The target is a bacterial Sigma-70 family RNA polymerase sigma factor, and the binder is a nanobody; residues are numbered sequentially along each chain, not by an antibody scheme.

Target sequence: MSERAPQSSSRGDLIPIEQERVVIASLQQGDRASFATLYGWYGELIYRQAILPRLPIPELAEDCLRETFRTALEKIGSFRLENRSIFFWLRRIAVNKAIDTYRRYKRDERLVEAIQQEPGEPMSGTPPQPDRGLEVEDLKRQVGAALESLNARYAKALRLRLLEERGREECAEILGVTVGNFDVILHRATKAFRKVYPP

Starting binder sequence: QVQLQESGGGLVQAGGSLRLSCKASGIFISNLQMTWYRQAPGKERELVALIAVGDTTVTVDSVKGRFTISRDNVQNTVYLEMNNLKPEDTAVYYCNALRVSTGTQYWGQGTQVTVSS

Computed backbone of the complex, before any changes:
């Protein structure tokens, strides 16, 4: 009477390594249908364990998952399976994308806050309380559309100073203007943005 | 209780054909990855062919073009069509089922395939 060995509880040990080797080799030989197998193995695990904890906005997390596997397919030709599951390679891609996506999301929120609180203009009523239920793709699209509706110089000033957080002197140098002139441009750009993206 | 039962093995002349079947009971194979393994005397068990949940198949180079894995979810059975058999294909063939979400595996008891020269 032989007992079965306890099943591994490790996230990277769900798929026997020689099954991974065969499927990866098939992908590397150009069999793109095997990509669905790789996704079926690790898609949900990557989403729940790598992406959601770092990017807890479902629509962004779902897009991040798709981008993770798209990147994996593009790079699979250079991947070499050693003694570790391909899961850890996928996880690294997913974590990096989730962190980058979250940083971009927070940057867009800070741009809106900075513009609505611009010094030298009357403060409007109660500070806004962002609704976390809004889709982040809608926020990104709205901010992008607002910036694209502005004079290109104004949009660039806002991106450099408020999104990229560059110093005033650096922004002026990039725009080819004096620091004083940059301050005027930024003030006008802020007013223009508020007209197309009101609170 | 989950059981996998292989059948269709036997003695065959080189160049001949066999069709192995693996009938599952106590579990539906439609949501499982199914794999055929083989083990020759004195050798380690090796993967032969795999069919994923979405029915994509992969076959190892040593049997590519000669062996075909398929399944019938209505009959709850996975098949291995083996053509142009060679003496080096002599082994015990095992059916394996994998539930990807948990890593749980089920194994059959194996069926002997013997290819004579």

Every structure and every effect described here is a model's prediction, and none has been tested at the bench.

The first mutant carries S101Y, in CDR3 of the binder. The predicted effect is positive, so S101Y is kept and becomes part of the parent sequence. The serine makes only a glancing contact with the target's L14. The tyrosine touches L14 just as lightly and reaches E44 as well. Tyrosine is much larger than serine and adds an aromatic ring, but contacts this faint don't really explain the gain.

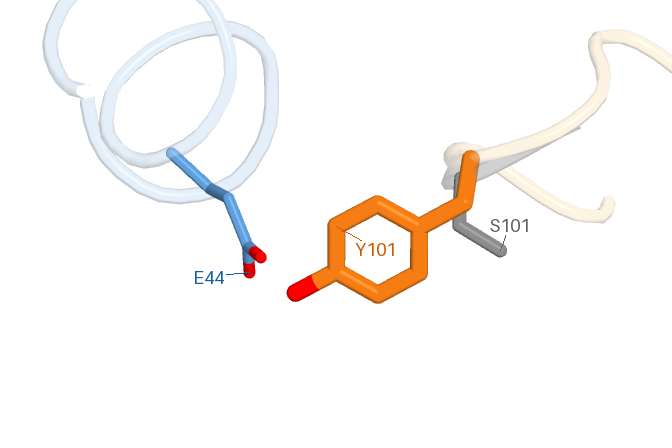
Close-up of S101Y with the target's E44, showing the old side chain in gray, the new one in orange and target residues in blue. Here and below, any dashes link polar atoms that lie close in one sampled model; only those that persist from model to model count as bonds in the text.

The next mutant, T35S/N96R/T102L, ranks far worse than the parent sequence, which stays as it is. In the parent, T35 in CDR1 hydrogen-bonds to the target's Q19, while N96 and T102 in CDR3 lightly touch Q19 and L14. The model finds no reliable placement for the mutant, so its contacts can't be compared. T35S is a mild change that keeps the hydroxyl. N96R replaces a small neutral side chain with a long, positively charged one, and T102L trades a polar side chain for a greasy one. The two larger changes look like the likelier culprits, but the bundle doesn't separate them.

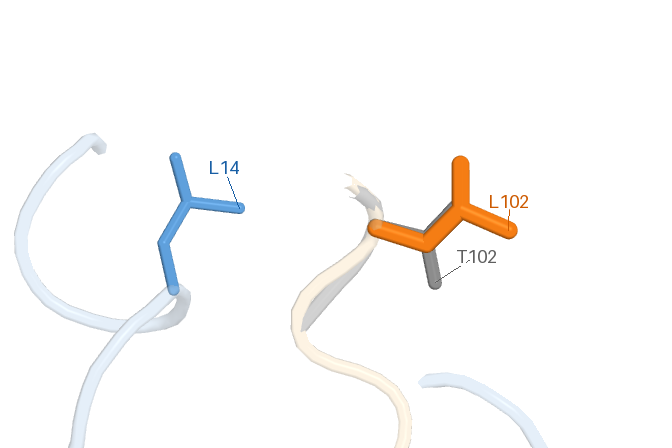
Close-up of T102L near the target's L14, with the mutant laid onto the pose of the earlier design.

A52W/L98V/Y101R combines one CDR2 substitution with two in CDR3, and by the model it is far less likely to bind. In the parent sequence, A52 sits against the target's T37, L98 brushes L14, I15, P16 and Q19, and Y101 touches L14 and E44. Again the mutant has no trustworthy pose. Tryptophan is far bulkier than alanine, so crowding beside T37 is a plausible cause. Still, L98V also shortens a greasy side chain and Y101R swaps an aromatic ring for a positive charge, so the blame can't be assigned. The parent is unchanged.

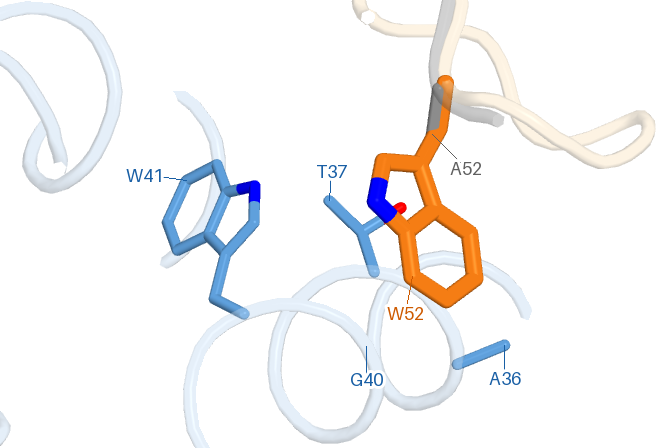
Close-up of A52W with the target's A36, T37, G40 and W41, with the mutant laid onto the pose of the earlier design.

With Y106W, late in CDR3, predicted affinity stays about where it was, and the substitution isn't carried forward. Y106 rests against E3, near the start of the target chain. The tryptophan keeps only a slight contact there, and elsewhere the binder's framework residue Y37 loses its hydrogen bond to the target's E18. Since the ranking hardly moves, neither contact seems to weigh much in the prediction.

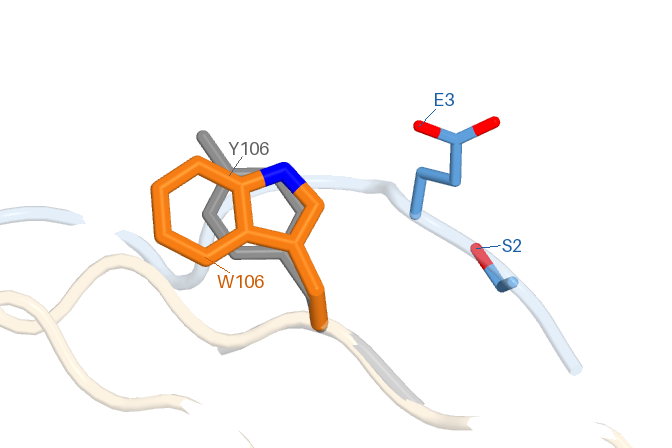
Close-up of Y106W with the target's S2 and E3.

Y106V, at the same position, is also predicted to make little difference, and the parent sequence stays. Valine is much smaller than tyrosine and has no ring, and it makes no lasting contact with the target. Losing the contact with E3 costs almost nothing in the model, which suggests that this spot lies at the edge of the interface.

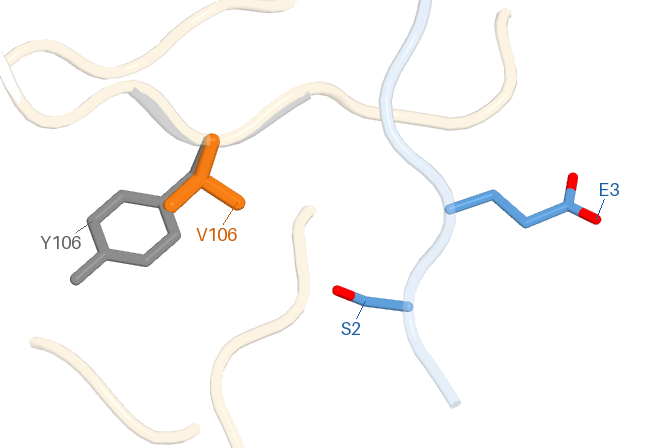
Close-up of Y106V with the target's S2 and E3.

T56L/N96D/Y106V joins a CDR2 substitution to two in CDR3, and its predicted effect is strongly negative. T56 lies against the target's A33, N96 lightly touches Q19, and Y106 rests on E3. The mutant can't be placed with any confidence. Y106V alone is close to neutral, so the damage more likely comes from T56L, N96D or the combination. T56L adds greasy bulk, while N96D adds a negative charge, and nothing here tells the two apart. The parent sequence stands.

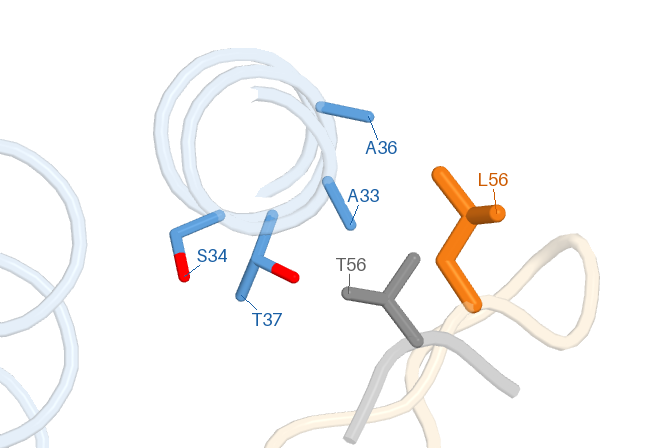
Close-up of T56L with the target's A33, S34, A36 and T37.

T56D/Y101F/T104I ranks worse than the parent sequence and is dropped. This time the model does give a pose. D56 still sits against the target's A33, so that contact survives the new charge. F101, which differs from tyrosine only in lacking the hydroxyl, no longer reaches E44 and instead lightly touches L14, G40 and W41. T104 grazes E3, A5 and P6 in the parent, whereas I104 grazes R4 and A5. These are small shifts, and they don't show which of the three substitutions does the harm.

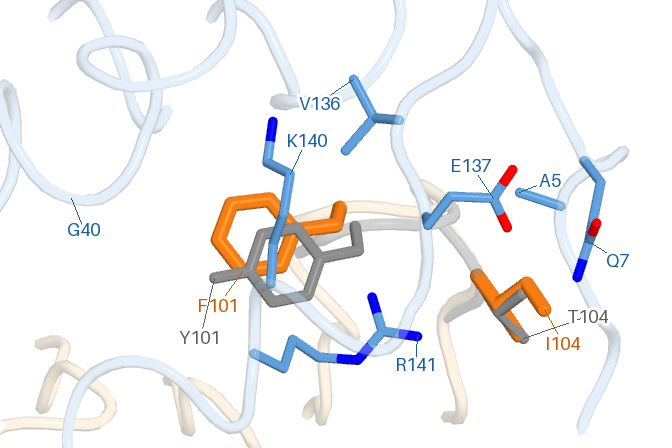
Close-up of Y101F and T104I with target residues including A5, Q7, G40, E137 and R141, with the old binder laid onto the new pose.

The T102V mutant changes a single CDR3 residue, and predicted binding is weaker. T102 lightly touches the target's L14, and V102 shifts to an equally light contact with G12 and D13. Y37 in the binder's framework also loses its contacts with E18, including a hydrogen bond. Valine is close to threonine in size but has no hydroxyl, so the loss of polarity may be what matters at this position. The parent keeps its threonine.

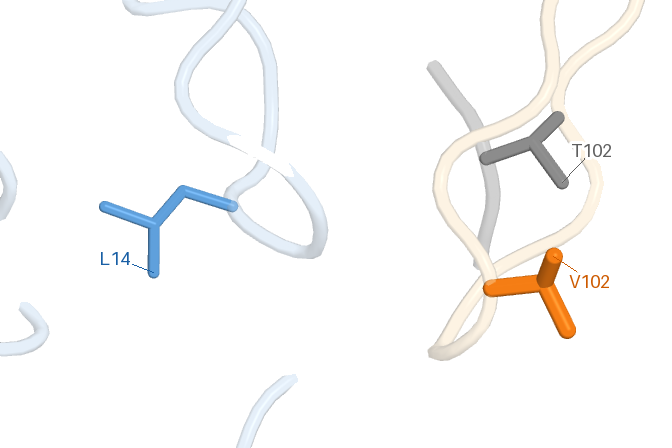
Close-up of T102V with the target's L14.

For T104A, also in CDR3, the model sees no real change from the parent sequence, which is retained. T104 brushes E3, A5 and P6 near the start of the target chain, and the smaller alanine has no steady contact at all. Y37 again loses its contacts with E18, just as in the T102V mutant, yet here the ranking holds. That loss alone is therefore a poor explanation for the weaker prediction with T102V.

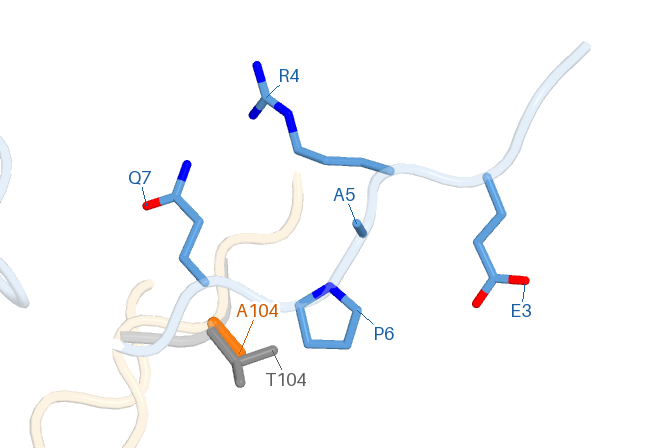
Close-up of T104A with the target's E3, R4, A5, P6 and Q7.

L98I, in the middle of CDR3, ranks worse, and the leucine stays. L98 lightly touches the target's loop residues L14, I15 and P16, along with Q19 on the following helix. I98 settles more firmly on P16 but gives up the other three, while the binder's Y101 gains a firmer contact with E44. Leucine and isoleucine are equally greasy and differ only in branching, so the shape of the side chain probably matters here as well as its character.

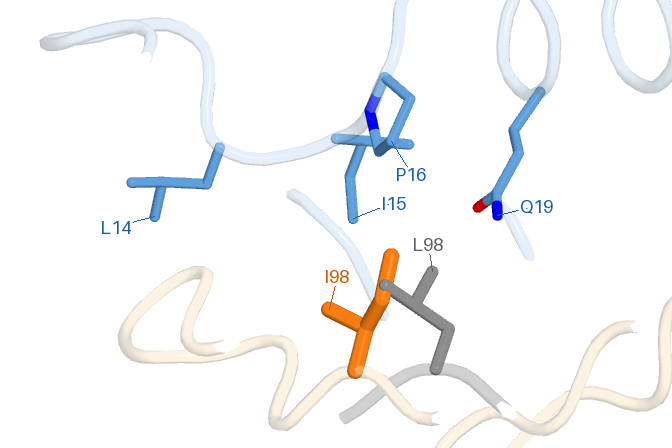
Close-up of L98I with the target's L14, I15, P16 and Q19.

Q33V/L98P/Q105K spans CDR1 and CDR3, and predicted affinity falls sharply. In the parent sequence, Q33 lies against the target's W41 and hydrogen-bonds to both W41 and Q19. L98 touches the L14 to P16 loop, and Q105 lightly meets E3 and P16. The mutant yields no dependable pose. Q33V removes a side chain able to form hydrogen bonds, L98P introduces a rigid proline into the loop, and Q105K adds a positive charge. The first two look the more disruptive, though the bundle can't prove it. Nothing is carried forward.

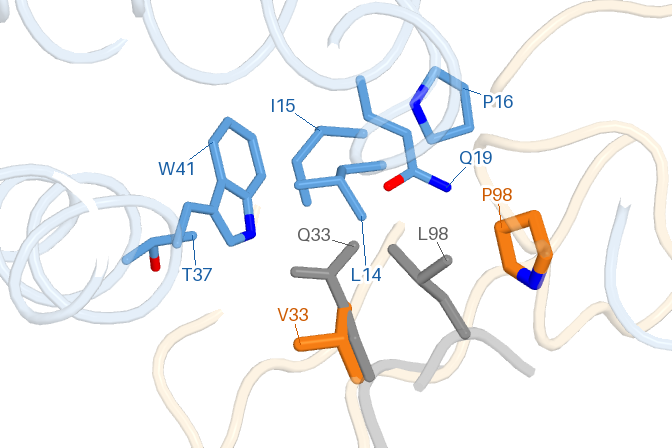
Close-up of Q33V and L98P with the target's L14, I15, P16, Q19, T37 and W41, with the mutant laid onto the pose of the earlier design.

Q33I/V58L/Q105N is likewise far less likely to bind, by the model, and the parent sequence stays. Here Q33 again gives way to a greasy side chain that can't hydrogen-bond to Q19 or W41. V58, in CDR2, sits against the target's V22, and leucine is a somewhat larger greasy residue in the same place. Q105N only shortens a polar side chain that has slight contacts with E3 and P16. With no reliable pose, the share of each substitution remains unknown.

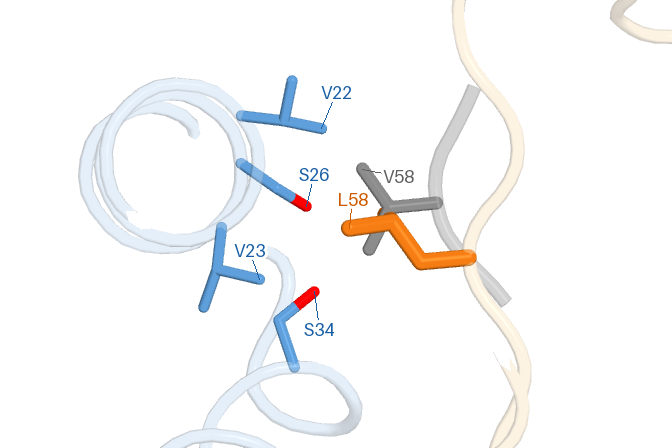
Close-up of V58L with the target's V22, V23, S26 and S34.

T104S leaves the predicted ranking about level with the parent sequence, and it isn't adopted. Serine keeps the hydroxyl of threonine but loses a methyl group. The contact narrows from a light touch on E3, A5 and P6 to a closer one on P6 alone. T104A is neutral too, so neither the hydroxyl nor the methyl group seems important at this position.

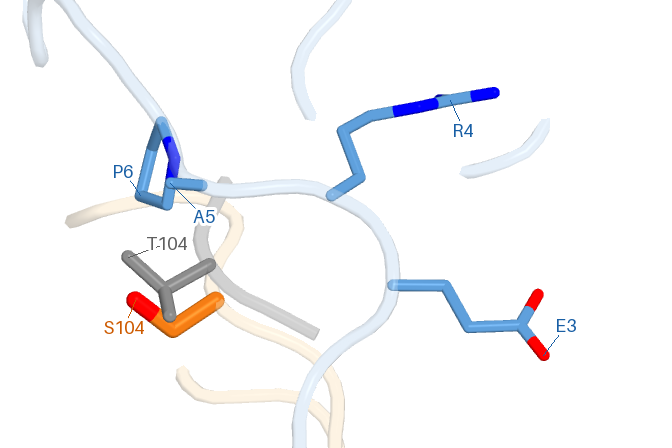
Close-up of T104S with the target's E3, R4, A5 and P6.

G54E, in CDR2, has a positive predicted effect and joins S101Y in the parent sequence. Glycine has no side chain and makes no steady contact with the target. E54 settles against A36 and T37, and its side chain hydrogen-bonds to both the side chain and the backbone of T37. Nearby, the binder's T56 gains a hydrogen bond to the backbone of A33. The likely reason for the gain is that a long, polar side chain now reaches a polar spot on the target's helix that glycine leaves unused.

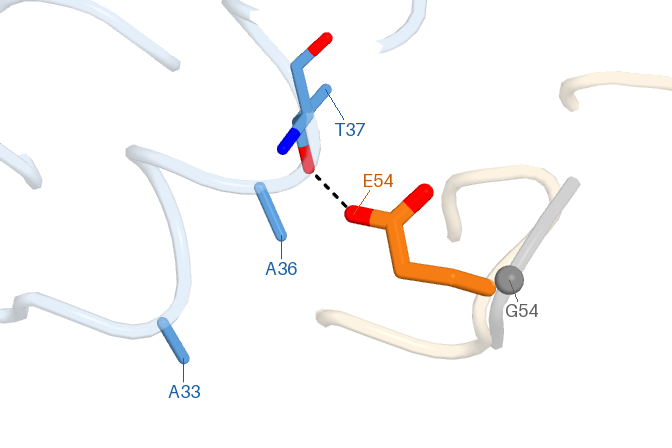
Close-up of G54E with the target's A33, A36 and T37.

A52T, two positions earlier in CDR2, ranks far worse than the parent sequence and is rejected. The threonine still rests against the target's T37, as the alanine does, but the whole modelled pose shifts. V60 gains a contact with V22, and D61 gains a hydrogen bond to Q29. In exchange, Y37 loses its contacts with E18, and L47 no longer meets E18 either. Threonine is only modestly larger than alanine, so there may be very little spare room beside T37.

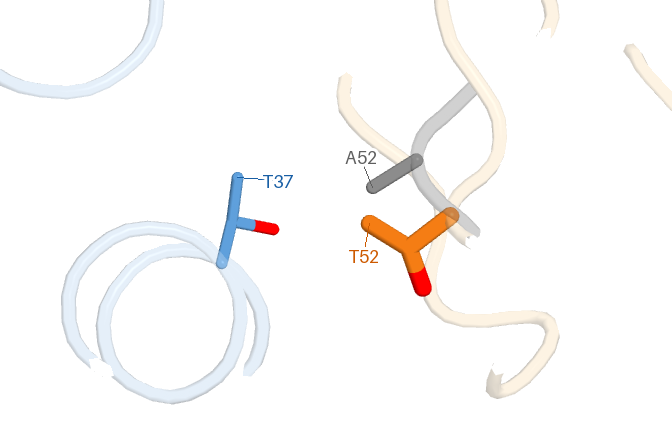
Close-up of A52T with the target's T37.

F28I/R99K/Y101G changes one CDR1 residue and two in CDR3, and it ranks better. All three substitutions enter the parent sequence, which keeps G54E and now has glycine at 101 in place of tyrosine. Neither residue 28 nor residue 99 has a steady contact with the target before or after the change. Y101 lightly touches L14 and E44, while G101 only grazes D13. The contacts don't account for the gain, and the three substitutions can't be credited separately.

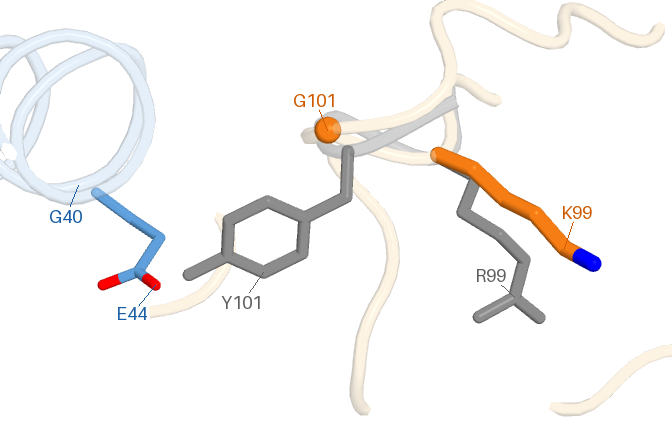
Close-up of Y101G and R99K with the target's G40 and E44.

Q33L, in CDR1, weakens predicted binding, and the glutamine remains. L33 still lies against the target's Q19 and W41, but the hydrogen bonds to both are gone. L50 gains a contact with V22, and the backbone of G103 gains a hydrogen bond to the backbone of G12, while L98 loses its contact with I15. The likely cost is the lost polarity at position 33, since leucine is similar in size to glutamine. The same loss may contribute to the poor predictions for the mutants carrying Q33V and Q33I.

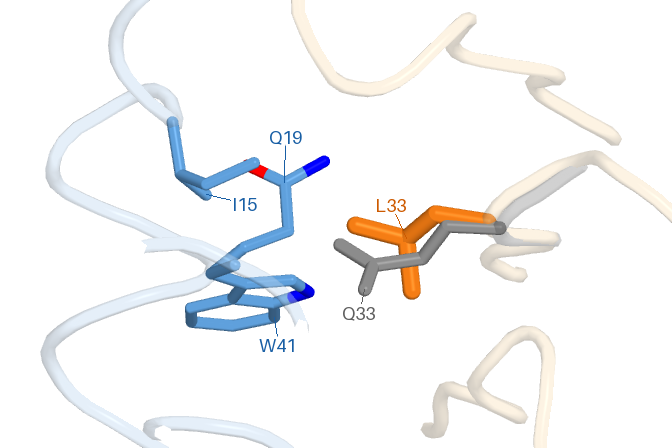
Close-up of Q33L with the target's I15, Q19 and W41, with the old binder laid onto the new pose.

T56V, in CDR2, ranks about level with the parent sequence and isn't taken up. Valine and threonine are nearly the same size, and both rest against the target's A33. The hydroxyl of T56 therefore appears dispensable to the model, as might be expected beside a small, nonpolar alanine.

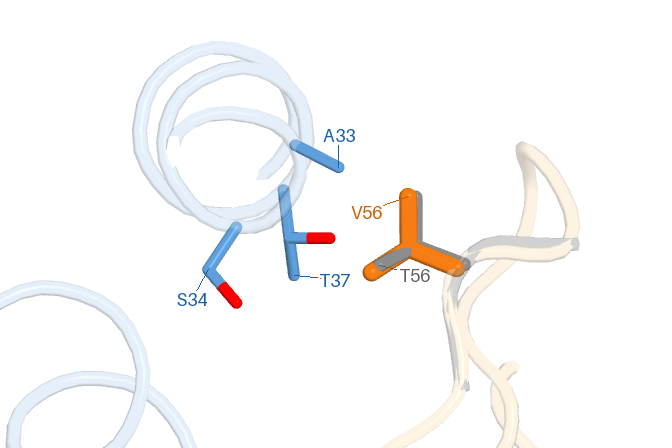
Close-up of T56V with the target's A33, S34 and T37.

The best design overall is the parent sequence as it now stands, with F28I/G54E/R99K/S101G relative to the start. It ranks far better than the starting binder, and its interface is modelled with confidence.

Final binder sequence: QVQLQESGGGLVQAGGSLRLSCKASGIIISNLQMTWYRQAPGKERELVALIAVEDTTVTVDSVKGRFTISRDNVQNTVYLEMNNLKPEDTAVYYCNALKVGTGTQYWGQGTQVTVSS

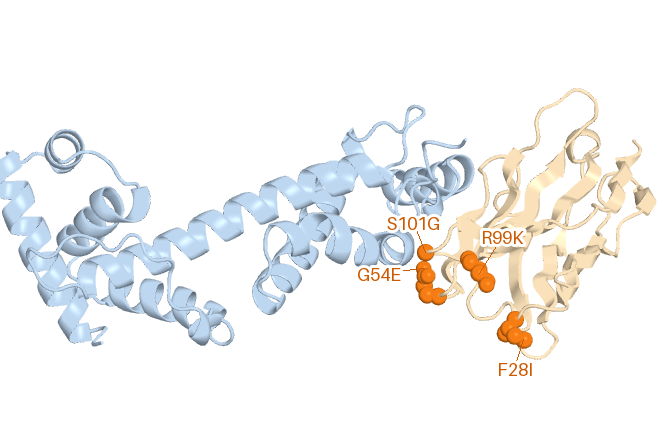
The whole final complex, with the target in pale blue, the binder in pale orange and the side chains that differ from the start shown as orange spheres.

The predictions favor a binder that covers the target's helical surface from E18 to W41 with a mix of greasy and polar side chains, and that also reaches the neighboring loop at I15 and P16. In CDR1, Q33 and T35 supply hydrogen bonds to Q19, and Q33 also bonds to W41. Position 33 calls for a polar side chain: leucine alone ranks worse, and valine and isoleucine appear only in mutants that rank far worse. On the greasy side, L47, L50 and V58 lie along Q19, V22 and V23, and V100 meets I15 and W41.

In CDR2, position 52 favors alanine. Threonine alone is strongly unfavorable in the model, and tryptophan appears only in a failing combination, so bulk beside T37 is best avoided. Position 54 favors glutamate, which bonds to T37. Position 56 accepts threonine or valine against A33, while leucine and aspartate remain in doubt because they are tried only alongside other substitutions.

In CDR3, leucine is preferred at 98 and threonine at 102, where even the close relatives isoleucine and valine rank worse. N96 hydrogen-bonds to Q19 in the final model, and both charged replacements occur in failing combinations, which is a reason for caution rather than proof. Positions 104 and 106 tolerate the single changes tried and offer little to gain. Position 101 is less clear: tyrosine ranks better than serine, yet glycine is part of a combination that ranks better still. Contacts alone don't settle what that position needs.